The target was an NrdH-like glutaredoxin.

Target sequence (residues cited without a prefix): MLYEPLMTVYTKPADAVPVCQQCNATKRKLDQLQKDGKLAMYVSIDVTDPANAHVLEMLEARGVRQTPYVIVTQEKGGEGTTELDAWGGYIPDKLVEWAR

Starting antibody Fv (heavy chain H:, light chain L:, each numbered sequentially): VH: QVQLQQSDAELVKPGASVKISCKASGYTFTDYEMHWAKQKPEQGLEWIGYIDPDDGKTKYNEKFKGKATLTADKSSSTAYMQLNSLTSEDSAVYFCKRQGLRHWGQGTTLTVSS VL: DIQMTQSPASLSVSVGETVTITCRASENIYIFLAWYQQKQGKSPQLLVYAAYGLADGVPSRFSGSGSGTQYSLKINSLQSEDFGSYYCQHKWKGPTTFGGGTRLEIK

Here is the predicted structure of the unmutated complex.
């Protein structure tokens, strides 16, 4: 059974100091995929926002030290949600793979 | 594009059964679960259960076990929900919803009246 | 099963006001929560997915937030077309239950 996967991108904002070039590249690629009609949805979560403190705890528990970090999940309907993939950094081939 | 067309409103007597249909188009029917939800007037939505149209597997909210039976017909790309032993508490709008976030049927109003 | 508690049940507000609707889950749902808008006599329409993501075509005056067990939908500068009912639904594990809803009415 095919389910719609969701990419959640843990990222710094475009105006971060120091700049996160890979964060910006990842968001630009995802925005381009959306503009081209190849990606319906993704979620971007600002790791520098104090309201997202739980995010930093989760990333630290996974051993993630830098942004961007991408987690791919799939809603299984009544069975809930599972993780399919995850990676750190800008990896355009994975973005294209999951955008399908 | 994706469409879920539900059967027309039903007016039935207590104790009867009804079968509501949801015809899918614009996608591969067997690729996605079909979910059902109940909404009484002026009240919230309740999840009833789902069916996997590929193999016929179902899962139900415990509240609806024995009340609802979900089936699917691959050849007509149509999901069905049968509601048994109807009472006035079953009067509601019933929605089918394809797995995912966006695709709902238009709703079927069921009125159970003596 | 995970229970979703949504508040307020109803709210009377004027155009231009800012509104916040909340959902509390009985256990951690890890951002897997959707918000829906429902107009009278229509099916629900997706507003927000994964607690934060705006669905295609949803105005930027809508925003979602939250983590763990606490989630919110905020509507800045309410417009006349925003009146209706709002529901949350968790998507974390089965059964994927809904909040009780919030009726947003013109004051």
């Amino acid at each position: 059974m095919l389910y719609e996967p969701l990419m959640t991108v843990y990222t710094k904002p475009a105006d971060a100091v120091p700049v996160c070039q890979q964060c910006n590249a990842t968001k630009r690629k995802l925005d381009q995929l959306q503009k081209d009609g190849k990606l319906a949805m993704y979620v971007s979560i600002d790791v520098t926002d104090p309201a997202n403190a739980h995010v930093l705890e989760m990333l630290e528990a996974r051993g993630v030290r830098q942004t961007p970090y991408v987690i791919v999940t799939q809603e299984k309907g009544g069975e809930g949600t599972t993780e399919l993939d995850a990676w750190g950094g800008y990896i355009p081939d994975k973005l294209v793979e999951w955008a399908r | 594009q994706v469409q879920l067309q539900q059967s027309d409103a039903e007016l039935v007597k207590p104790g009867a059964s009804v079968k509501i249909s949801c015809k899918a188009s614009g996608y591969t029917f067997t690729d996605y679960e079909m979910h059902w939800a109940k909404q009484k007037p002026e009240q919230g939505l309740e999840w009833i259960g789902y069916i996997d149209p590929d193999d016929g597997k179902t899962k139900y909210n415990e509240k609806f076990k024995g009340k609802a039976t979900l089936t699917a017909d691959k050849s007509s790309s149509t999901a069905y929900m049968q509601l048994n032993s109807l009472t006035s508490e079953d009067s509601a709008v019933y929605f089918c919803k394809r797995q995912g976030l966006r695709h709902w049927g238009q709703g079927t109003t069921l009125t159970v009246s003596s | 099963d995970i229970q979703m508690t949504q508040s307020p049940a109803s709210l009377s507000v004027s155009v231009g006001e800012t509104v916040t609707i909340t959902c509390r889950a009985s256990e951690n749902i890890y951002i897997f929560l959707a918000w829906y808008q429902q107009k009278q006599g229509k099916s629900p329409q997706l507003l927000v997915y994964a607690a934060y993501g705006l669905a295609d075509g949803v105005p930027s005056r809508f925003s979602g937030s939250g983590s763990g067990t606490q989630y919110s939908l905020k509507i800045n500068s309410l417009q006349s077309e925003d009146f209706g009912s709002y529901y949350c639904q968790h998507k974390w594990k089965g059964p994927t239950t809904f909040g009780g809803g919030t009726r947003l009415e013109i004051k």

All structures and binding effects described here were predicted by computation, not measured.

## Design 1: H:Gly100

This design put tyrosine in place of H:Gly100, a CDR-H3 residue that grazed the target's Glu4 and Glu75. It was predicted to bind about as well as its parent, the starting antibody, which was kept. The ring packed against both glutamates and the tyrosine hydrogen-bonded to the Glu75 backbone. Two lost contacts may have offset this: H:Leu101 with Met41, and L:Tyr49 with the Tyr42 backbone.

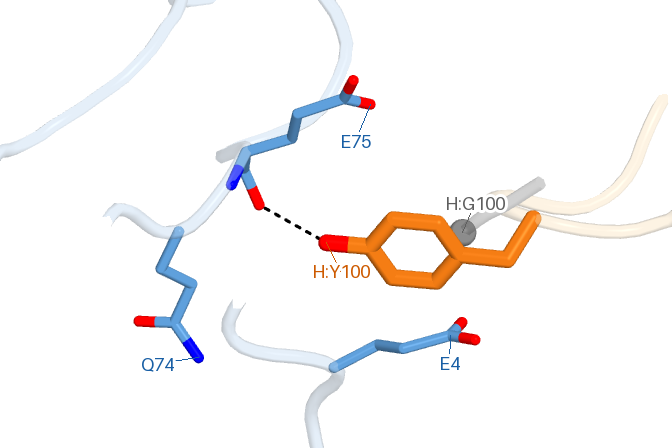
Tyrosine in place of H:Gly100 near Glu4, Gln74 and Glu75, with the old side chain gray, the new one orange and target residues blue. In every panel, a dashed line is a polar contact in that particular model; only those that persist from model to model count as bonds in the text.

## Design 2: H:Tyr50, H:Asp52 and L:Tyr49

Glutamine went in place of H:Tyr50, tryptophan in place of H:Asp52 and leucine in place of L:Tyr49. H:Tyr50 had contacted Gly78 and hydrogen-bonded to Glu79, while H:Asp52 brushed Met1. L:Tyr49, in the framework, had covered Leu6, Met41 and Val43 and bonded to the Tyr42 backbone. The design underperformed in silico and was dropped. Its pose was too uncertain to assign blame, although losing two interface tyrosines was a plausible cost.

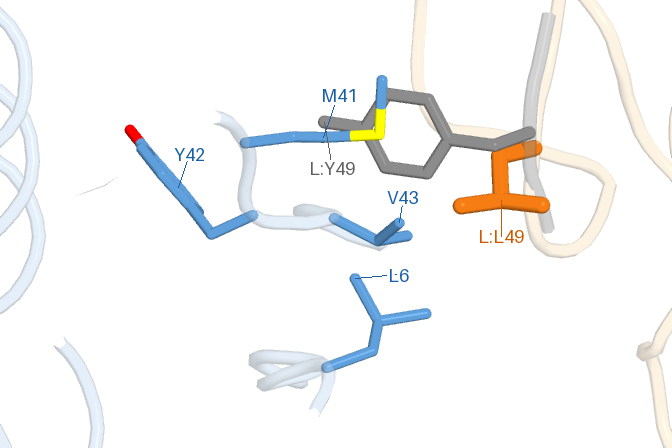
Leucine in place of L:Tyr49, with Leu6, Met41, Tyr42 and Val43.

## Design 3: L:Gly94

Lysine was tried in place of L:Gly94 in CDR-L3, whose backbone hydrogen-bonded to that of Gly78. The modelled interaction got weaker, and the parent stayed. No reliable pose emerged, so contacts could not explain the decline.

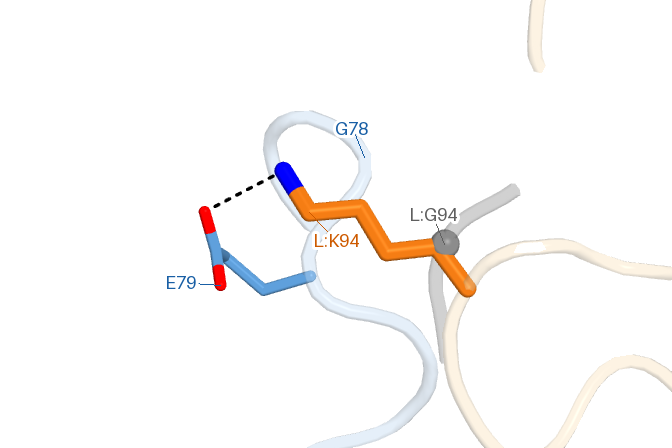
Lysine in place of L:Gly94, with Gly78 and Glu79.

## Design 4: H:Leu101, L:Ile31 and L:Gly94

The changes were methionine in place of H:Leu101, leucine in place of L:Ile31 and proline in place of L:Gly94. The old residues had touched Met41, Ile45 and the Gly78 backbone, respectively. This design was predicted to bind far worse and was discarded. Proline restricts the backbone and lacks an amide hydrogen, which might have disturbed CDR-L3, but with three changes and no dependable pose the cause stayed open.

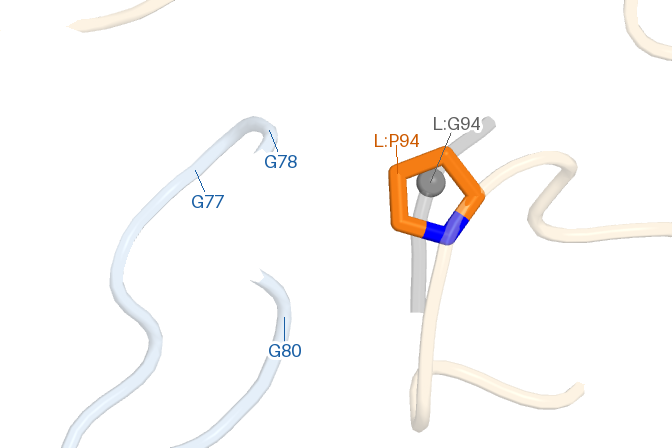
Proline in place of L:Gly94, with Gly77, Gly78 and Gly80.

## Design 5: H:Asp31

In CDR-H1, glycine went in place of H:Asp31, which lightly touched Met1 and Leu2. The modelled interaction was essentially unchanged, and the parent was retained. Glycine made a backbone hydrogen bond with Leu2, and the aspartate side chain appeared dispensable.

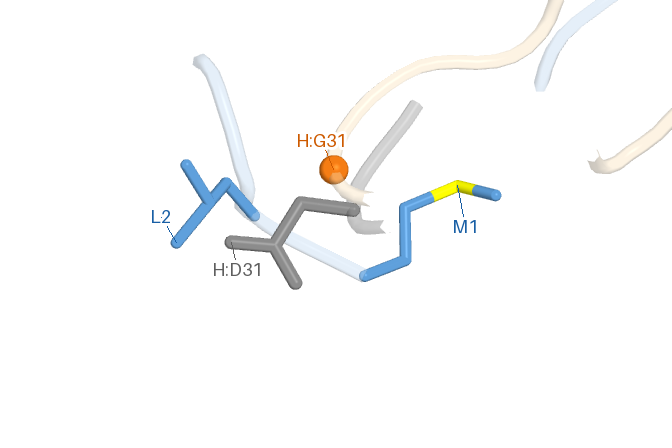
Glycine in place of H:Asp31, with Met1 and Leu2.

## Design 6: H:Asp52

This design carried tyrosine in place of H:Asp52, a CDR-H2 residue in marginal contact with Met1. It matched the parent in silico and was not adopted. The ring found no stable partner, and H:Gln99, H:Leu101 and L:Tyr49 lost contacts with Glu75, Met41 and Leu6, respectively. Bulk alone seemed to offer little here.

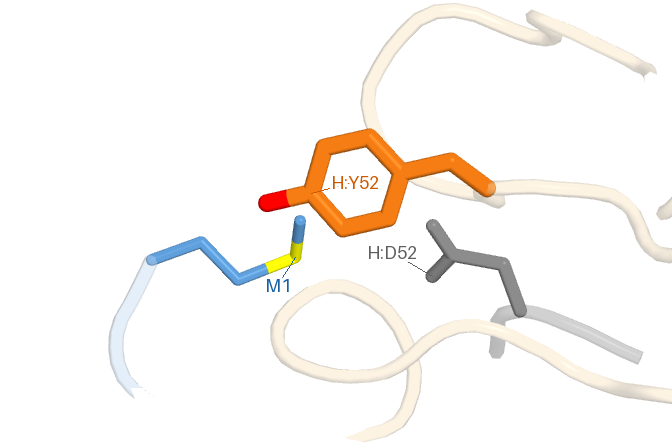
Tyrosine in place of H:Asp52, with Met1.

## Design 7: H:Lys59, L:Tyr49 and L:Ala50

Glutamine in place of H:Lys59 was combined with leucine in place of L:Tyr49 and valine in place of L:Ala50. The lysine had formed a salt bridge with Glu79, the tyrosine had covered Leu6, Met41 and Val43, and the alanine had skimmed Leu6 and Val43. Predicted binding stayed about level, so the parent remained. Glutamine and valine made only faint contacts, while leucine still packed on Leu6 and Val43. The salt bridge thus looked dispensable, and a nonpolar stand-in for L:Tyr49 tolerable in this combination.

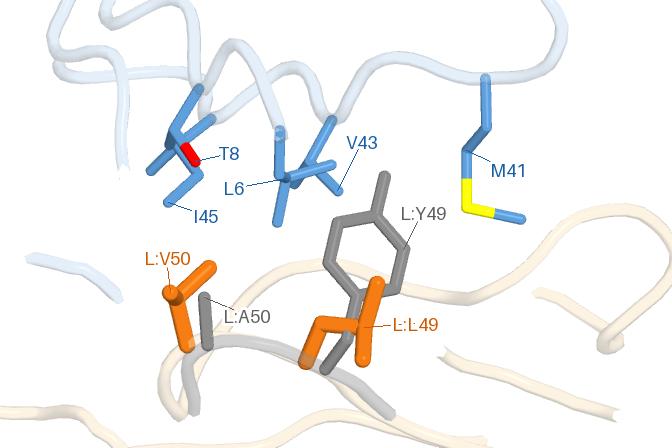
Leucine in place of L:Tyr49 and valine in place of L:Ala50, with Leu6, Thr8, Met41, Val43 and Ile45, the old binder overlaid on the new pose.

## Design 8: H:His35

Leucine was placed in CDR-H1 in place of H:His35, which rested against Gly77. The design performed like the parent in silico and was set aside. Leucine kept that contact, suggesting that it did not need histidine's polarity. L:Thr96 reached Gly78, while L:Gly94 lost its bond there.

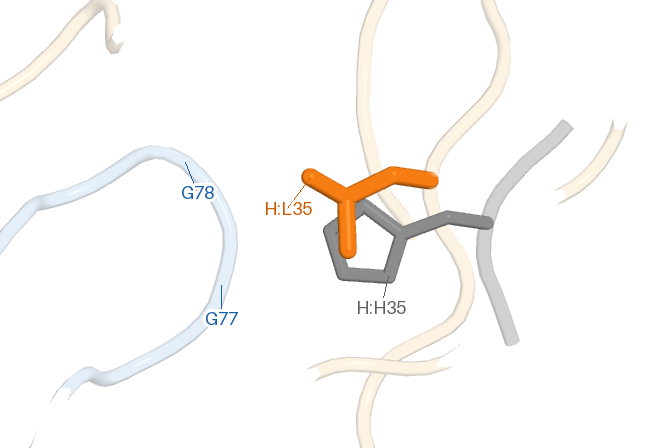
Leucine in place of H:His35, with Gly77 and Gly78.

## Design 9: H:Pro53

Here glycine stood in place of H:Pro53, a CDR-H2 residue with no consistent target contact. The modelled interaction held steady, and the parent was kept. Glycine made no lasting contact either, and H:Gln99 lost its bond to Glu75. Loosening this loop apparently mattered little.

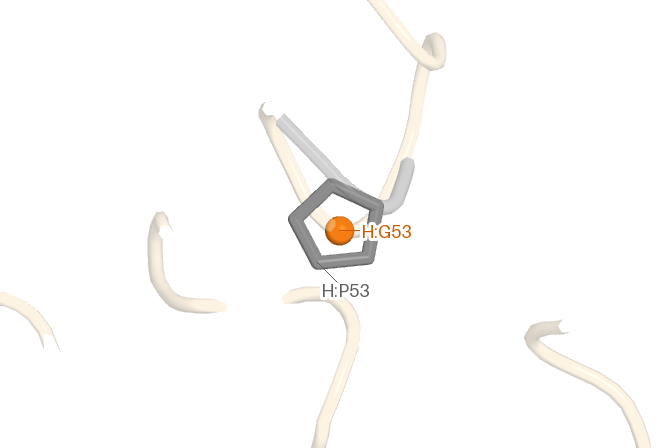
Glycine in place of H:Pro53, the old binder overlaid on the new pose, with no target residue near enough to draw.

## Design 10: H:Asp31

The change was glutamate in place of H:Asp31, which sat at the fringe of Met1 and Leu2. It was predicted to bind much as the parent did and was not carried forward. The longer acid made no stable contact, again suggesting that this side chain contributed little.

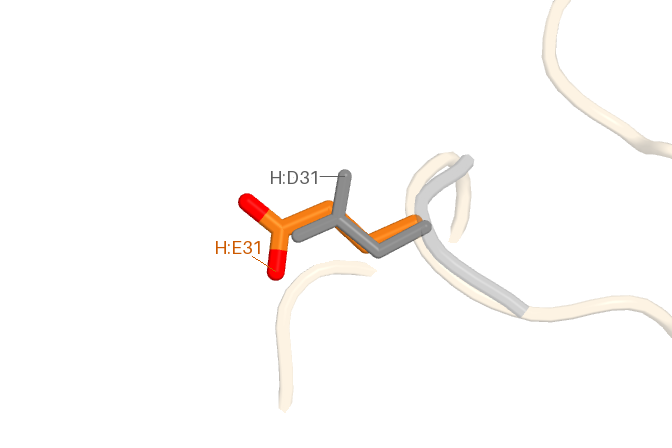
Glutamate in place of H:Asp31, the old binder overlaid on the new pose, with no target residue in drawing range.

## Design 11: L:Trp92

In CDR-L3, tyrosine went in place of L:Trp92, which shared a backbone hydrogen bond with Thr81. The design was on a par with the parent in silico and was not kept. The bond survived, probably because a main-chain interaction could be made with either ring.

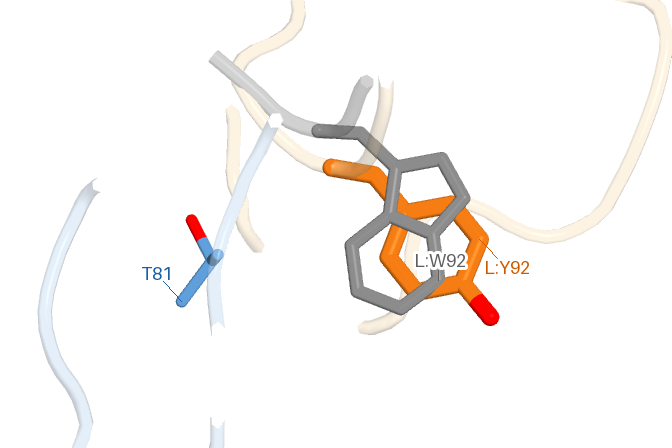
Tyrosine in place of L:Trp92, with Thr81.

## Design 12: L:Phe32

This design had tyrosine in place of L:Phe32, a CDR-L1 residue lying against Thr73 and Thr81. The modelled interaction got far stronger, and the design became the parent. Tyrosine kept both contacts and reached Leu6. L:Ile31 now packed on Thr8, and L:Ala50 on Leu6 and Val43, although L:Gly94 lost its Gly78 bond. The added hydroxyl had no identified hydrogen bond, so the gain probably came from closer seating of the light chain on the target's strands.

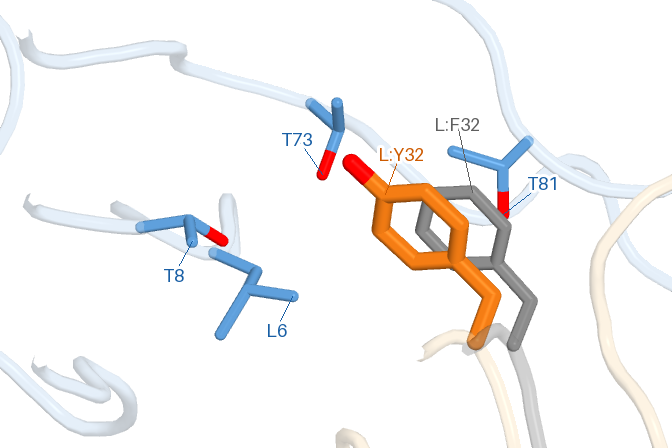
Tyrosine in place of L:Phe32, with Leu6, Thr8, Thr73 and Thr81.

## Design 13: L:Tyr30

Glutamate was tried in place of L:Tyr30 in CDR-L1, which leaned on Met58 in a target helix. Predicted binding was about the same, and design 12 remained the parent. Glutamate scarcely reached Met58, suggesting that this nonpolar contact carried little weight.

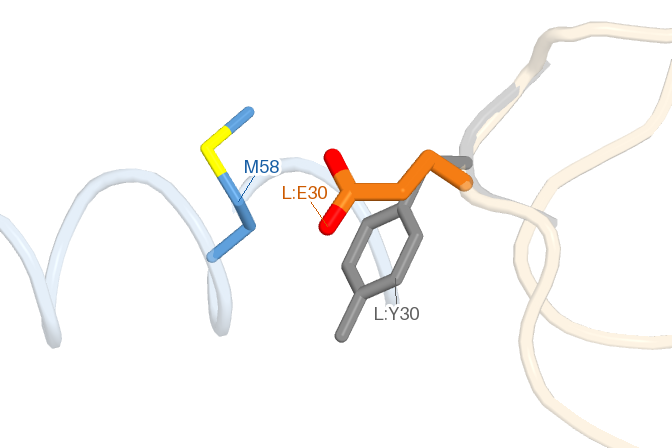
Glutamate in place of L:Tyr30, with Met58.

## Design 14: L:Tyr52

In CDR-L2, arginine went in place of L:Tyr52, which packed on Val43 and Ile45 and hydrogen-bonded to the target's Asn52. The design outperformed the parent in silico and succeeded it. Arginine lost the hydrogen bond but kept the packing, presumably through its aliphatic stem. L:Tyr30 gained contact with Val55, and H:Tyr50 with Gly77. Positive charge may have suited this rather acidic target, though no new salt bridge appeared.

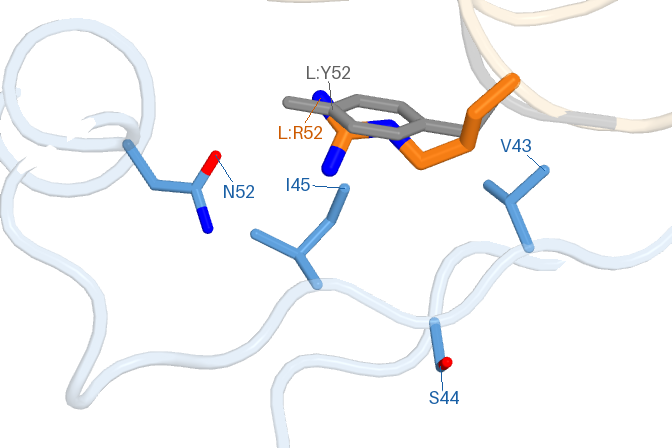
Arginine in place of L:Tyr52, with Val43, Ser44, Ile45 and Asn52.

## Design 15: H:Gln99

The change was isoleucine in place of H:Gln99, a CDR-H3 residue hydrogen-bonded to the Glu75 backbone. The modelled interaction neither strengthened nor weakened appreciably, so design 14 stayed the parent. Isoleucine packed against Glu75 and Lys76, perhaps making up for the missing bond.

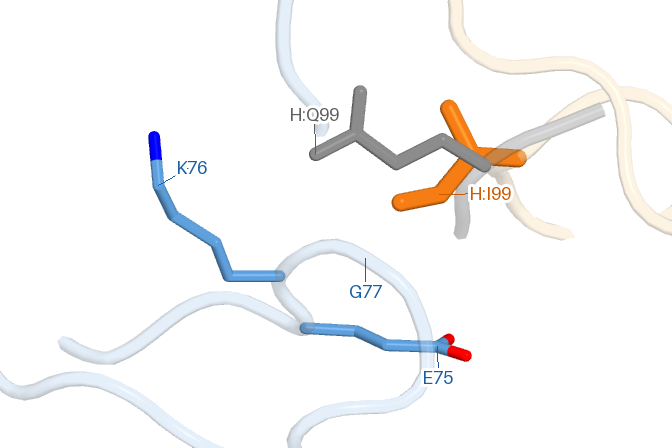
Isoleucine in place of H:Gln99, with Glu75, Lys76 and Gly77.

## Design 16: L:Tyr49

Glutamine went in place of L:Tyr49, which spanned Leu6, Met41, Tyr42 and Val43 and bonded to the Tyr42 backbone. This design was predicted to bind worse and was dropped. Glutamine held only Met41, and heavy-chain contacts with Gly77 and Met41 disappeared. Since leucine had been tolerated in design 7, the likely cost was leaving a hydrophobic patch poorly covered by a polar side chain.

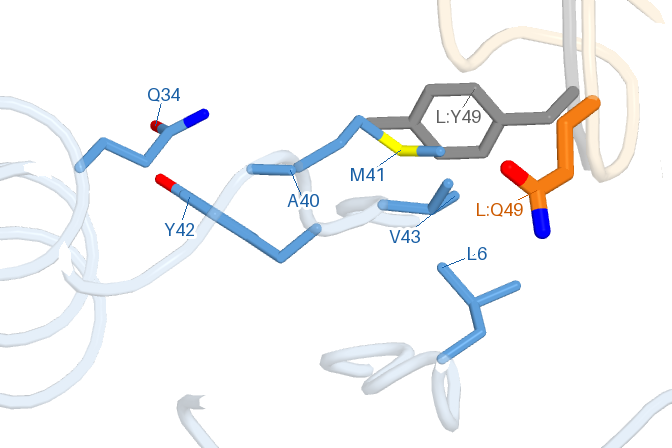
Glutamine in place of L:Tyr49, with Leu6, Gln34, Ala40, Met41, Tyr42 and Val43.

## Design 17: H:Tyr32, L:Asn28 and L:Ala50

This design combined histidine in place of H:Tyr32, histidine in place of L:Asn28 and valine in place of L:Ala50. H:Tyr32 had brushed Tyr3, L:Asn28 had touched His54, and L:Ala50 had fitted against Leu6 and Val43. It underperformed by a wide margin in silico and was discarded. H:His32 made no stable contact, L:His28 kept His54, and valine traded Val43 for Met41. The heavy chain also lost contacts with Gly77 and Glu79. Valine may have crowded the more closely seated light chain, but it had been tolerated in design 7, and no change was isolated.

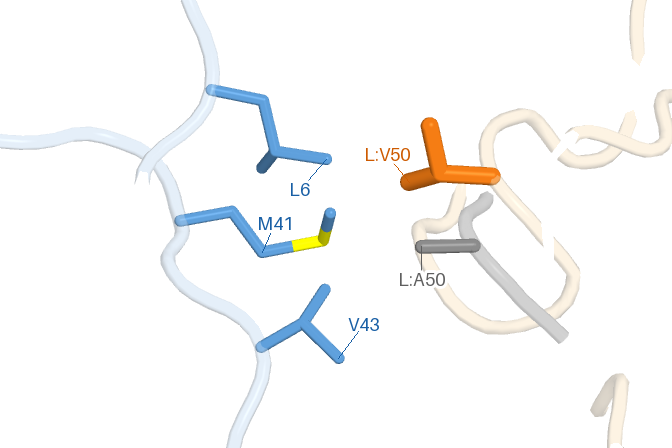
Valine in place of L:Ala50, with Leu6, Met41 and Val43.

## Design 18: H:Asp52, H:Gly100 and L:Gly94

The changes were glutamate in place of H:Asp52, tyrosine in place of H:Gly100 and isoleucine in place of L:Gly94. In the parent, H:Asp52 had no stable contact, H:Gly100 grazed Glu4 and Glu75, and L:Gly94 bonded to the Glu79 backbone. The modelled interaction got stronger, and all three were kept. Glutamate reached Met1, and isoleucine packed on Gly77 and Glu79. Tyrosine lay against Tyr3, Glu4 and Met41 and bonded to the Glu4 and Glu75 backbones. Broader packing probably helped, but no single change could be credited, and the tyrosine alone had made no clear difference in design 1.

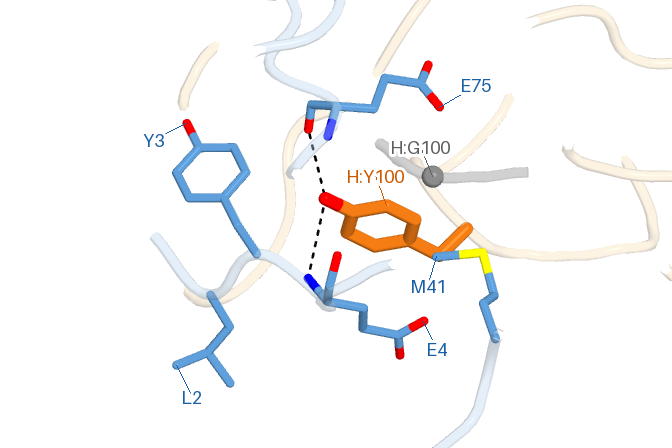
Tyrosine in place of H:Gly100, with Leu2, Tyr3, Glu4, Met41 and Glu75, the old binder overlaid on the new pose.

## What the predictions favored

Design 18 was the best overall, with a confidently modelled interface, and was predicted to bind far better than the start. It carried L:Tyr32, L:Arg52, H:Glu52, H:Tyr100 and L:Ile94.

Final sequence: VH: QVQLQQSDAELVKPGASVKISCKASGYTFTDYEMHWAKQKPEQGLEWIGYIEPDDGKTKYNEKFKGKATLTADKSSSTAYMQLNSLTSEDSAVYFCKRQYLRHWGQGTTLTVSS VL: DIQMTQSPASLSVSVGETVTITCRASENIYIYLAWYQQKQGKSPQLLVYAARGLADGVPSRFSGSGSGTQYSLKINSLQSEDFGSYYCQHKWKIPTTFGGGTRLEIK

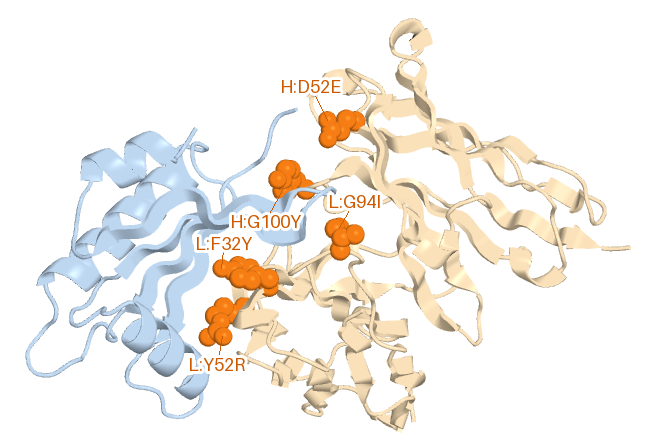
The final complex, with the target pale blue, the binder pale orange and side chains differing from the start as orange spheres.

The predictions favored close cover of the target's strands around Leu6, Met41, Val43, Ile45, Thr73 and Thr81. The clearest preferences were L:Tyr32 over phenylalanine and L:Arg52 over tyrosine, alongside a large hydrophobic residue such as L:Tyr49, nonpolar L:Ile31 and small L:Ala50. L:Lys91 supplied a positive partner for Glu75, and the CDR-L3 backbone paired with Thr81.

The target's N-terminus and its Glu75 to Glu79 stretch were met by packing and hydrogen bonds, many to the backbone, from H:Glu33, H:Tyr50 and H:Gln99. H:Glu52, H:Tyr100 and L:Ile94 were favored there as a set, while the changes tried at H:Asp31, H:Pro53 and L:Tyr30 made little difference. The predictions argued against glutamine in place of L:Tyr49 and lysine in place of L:Gly94. Proline in place of L:Gly94 and the changes of design 17 were also suspect, though only on evidence from combinations.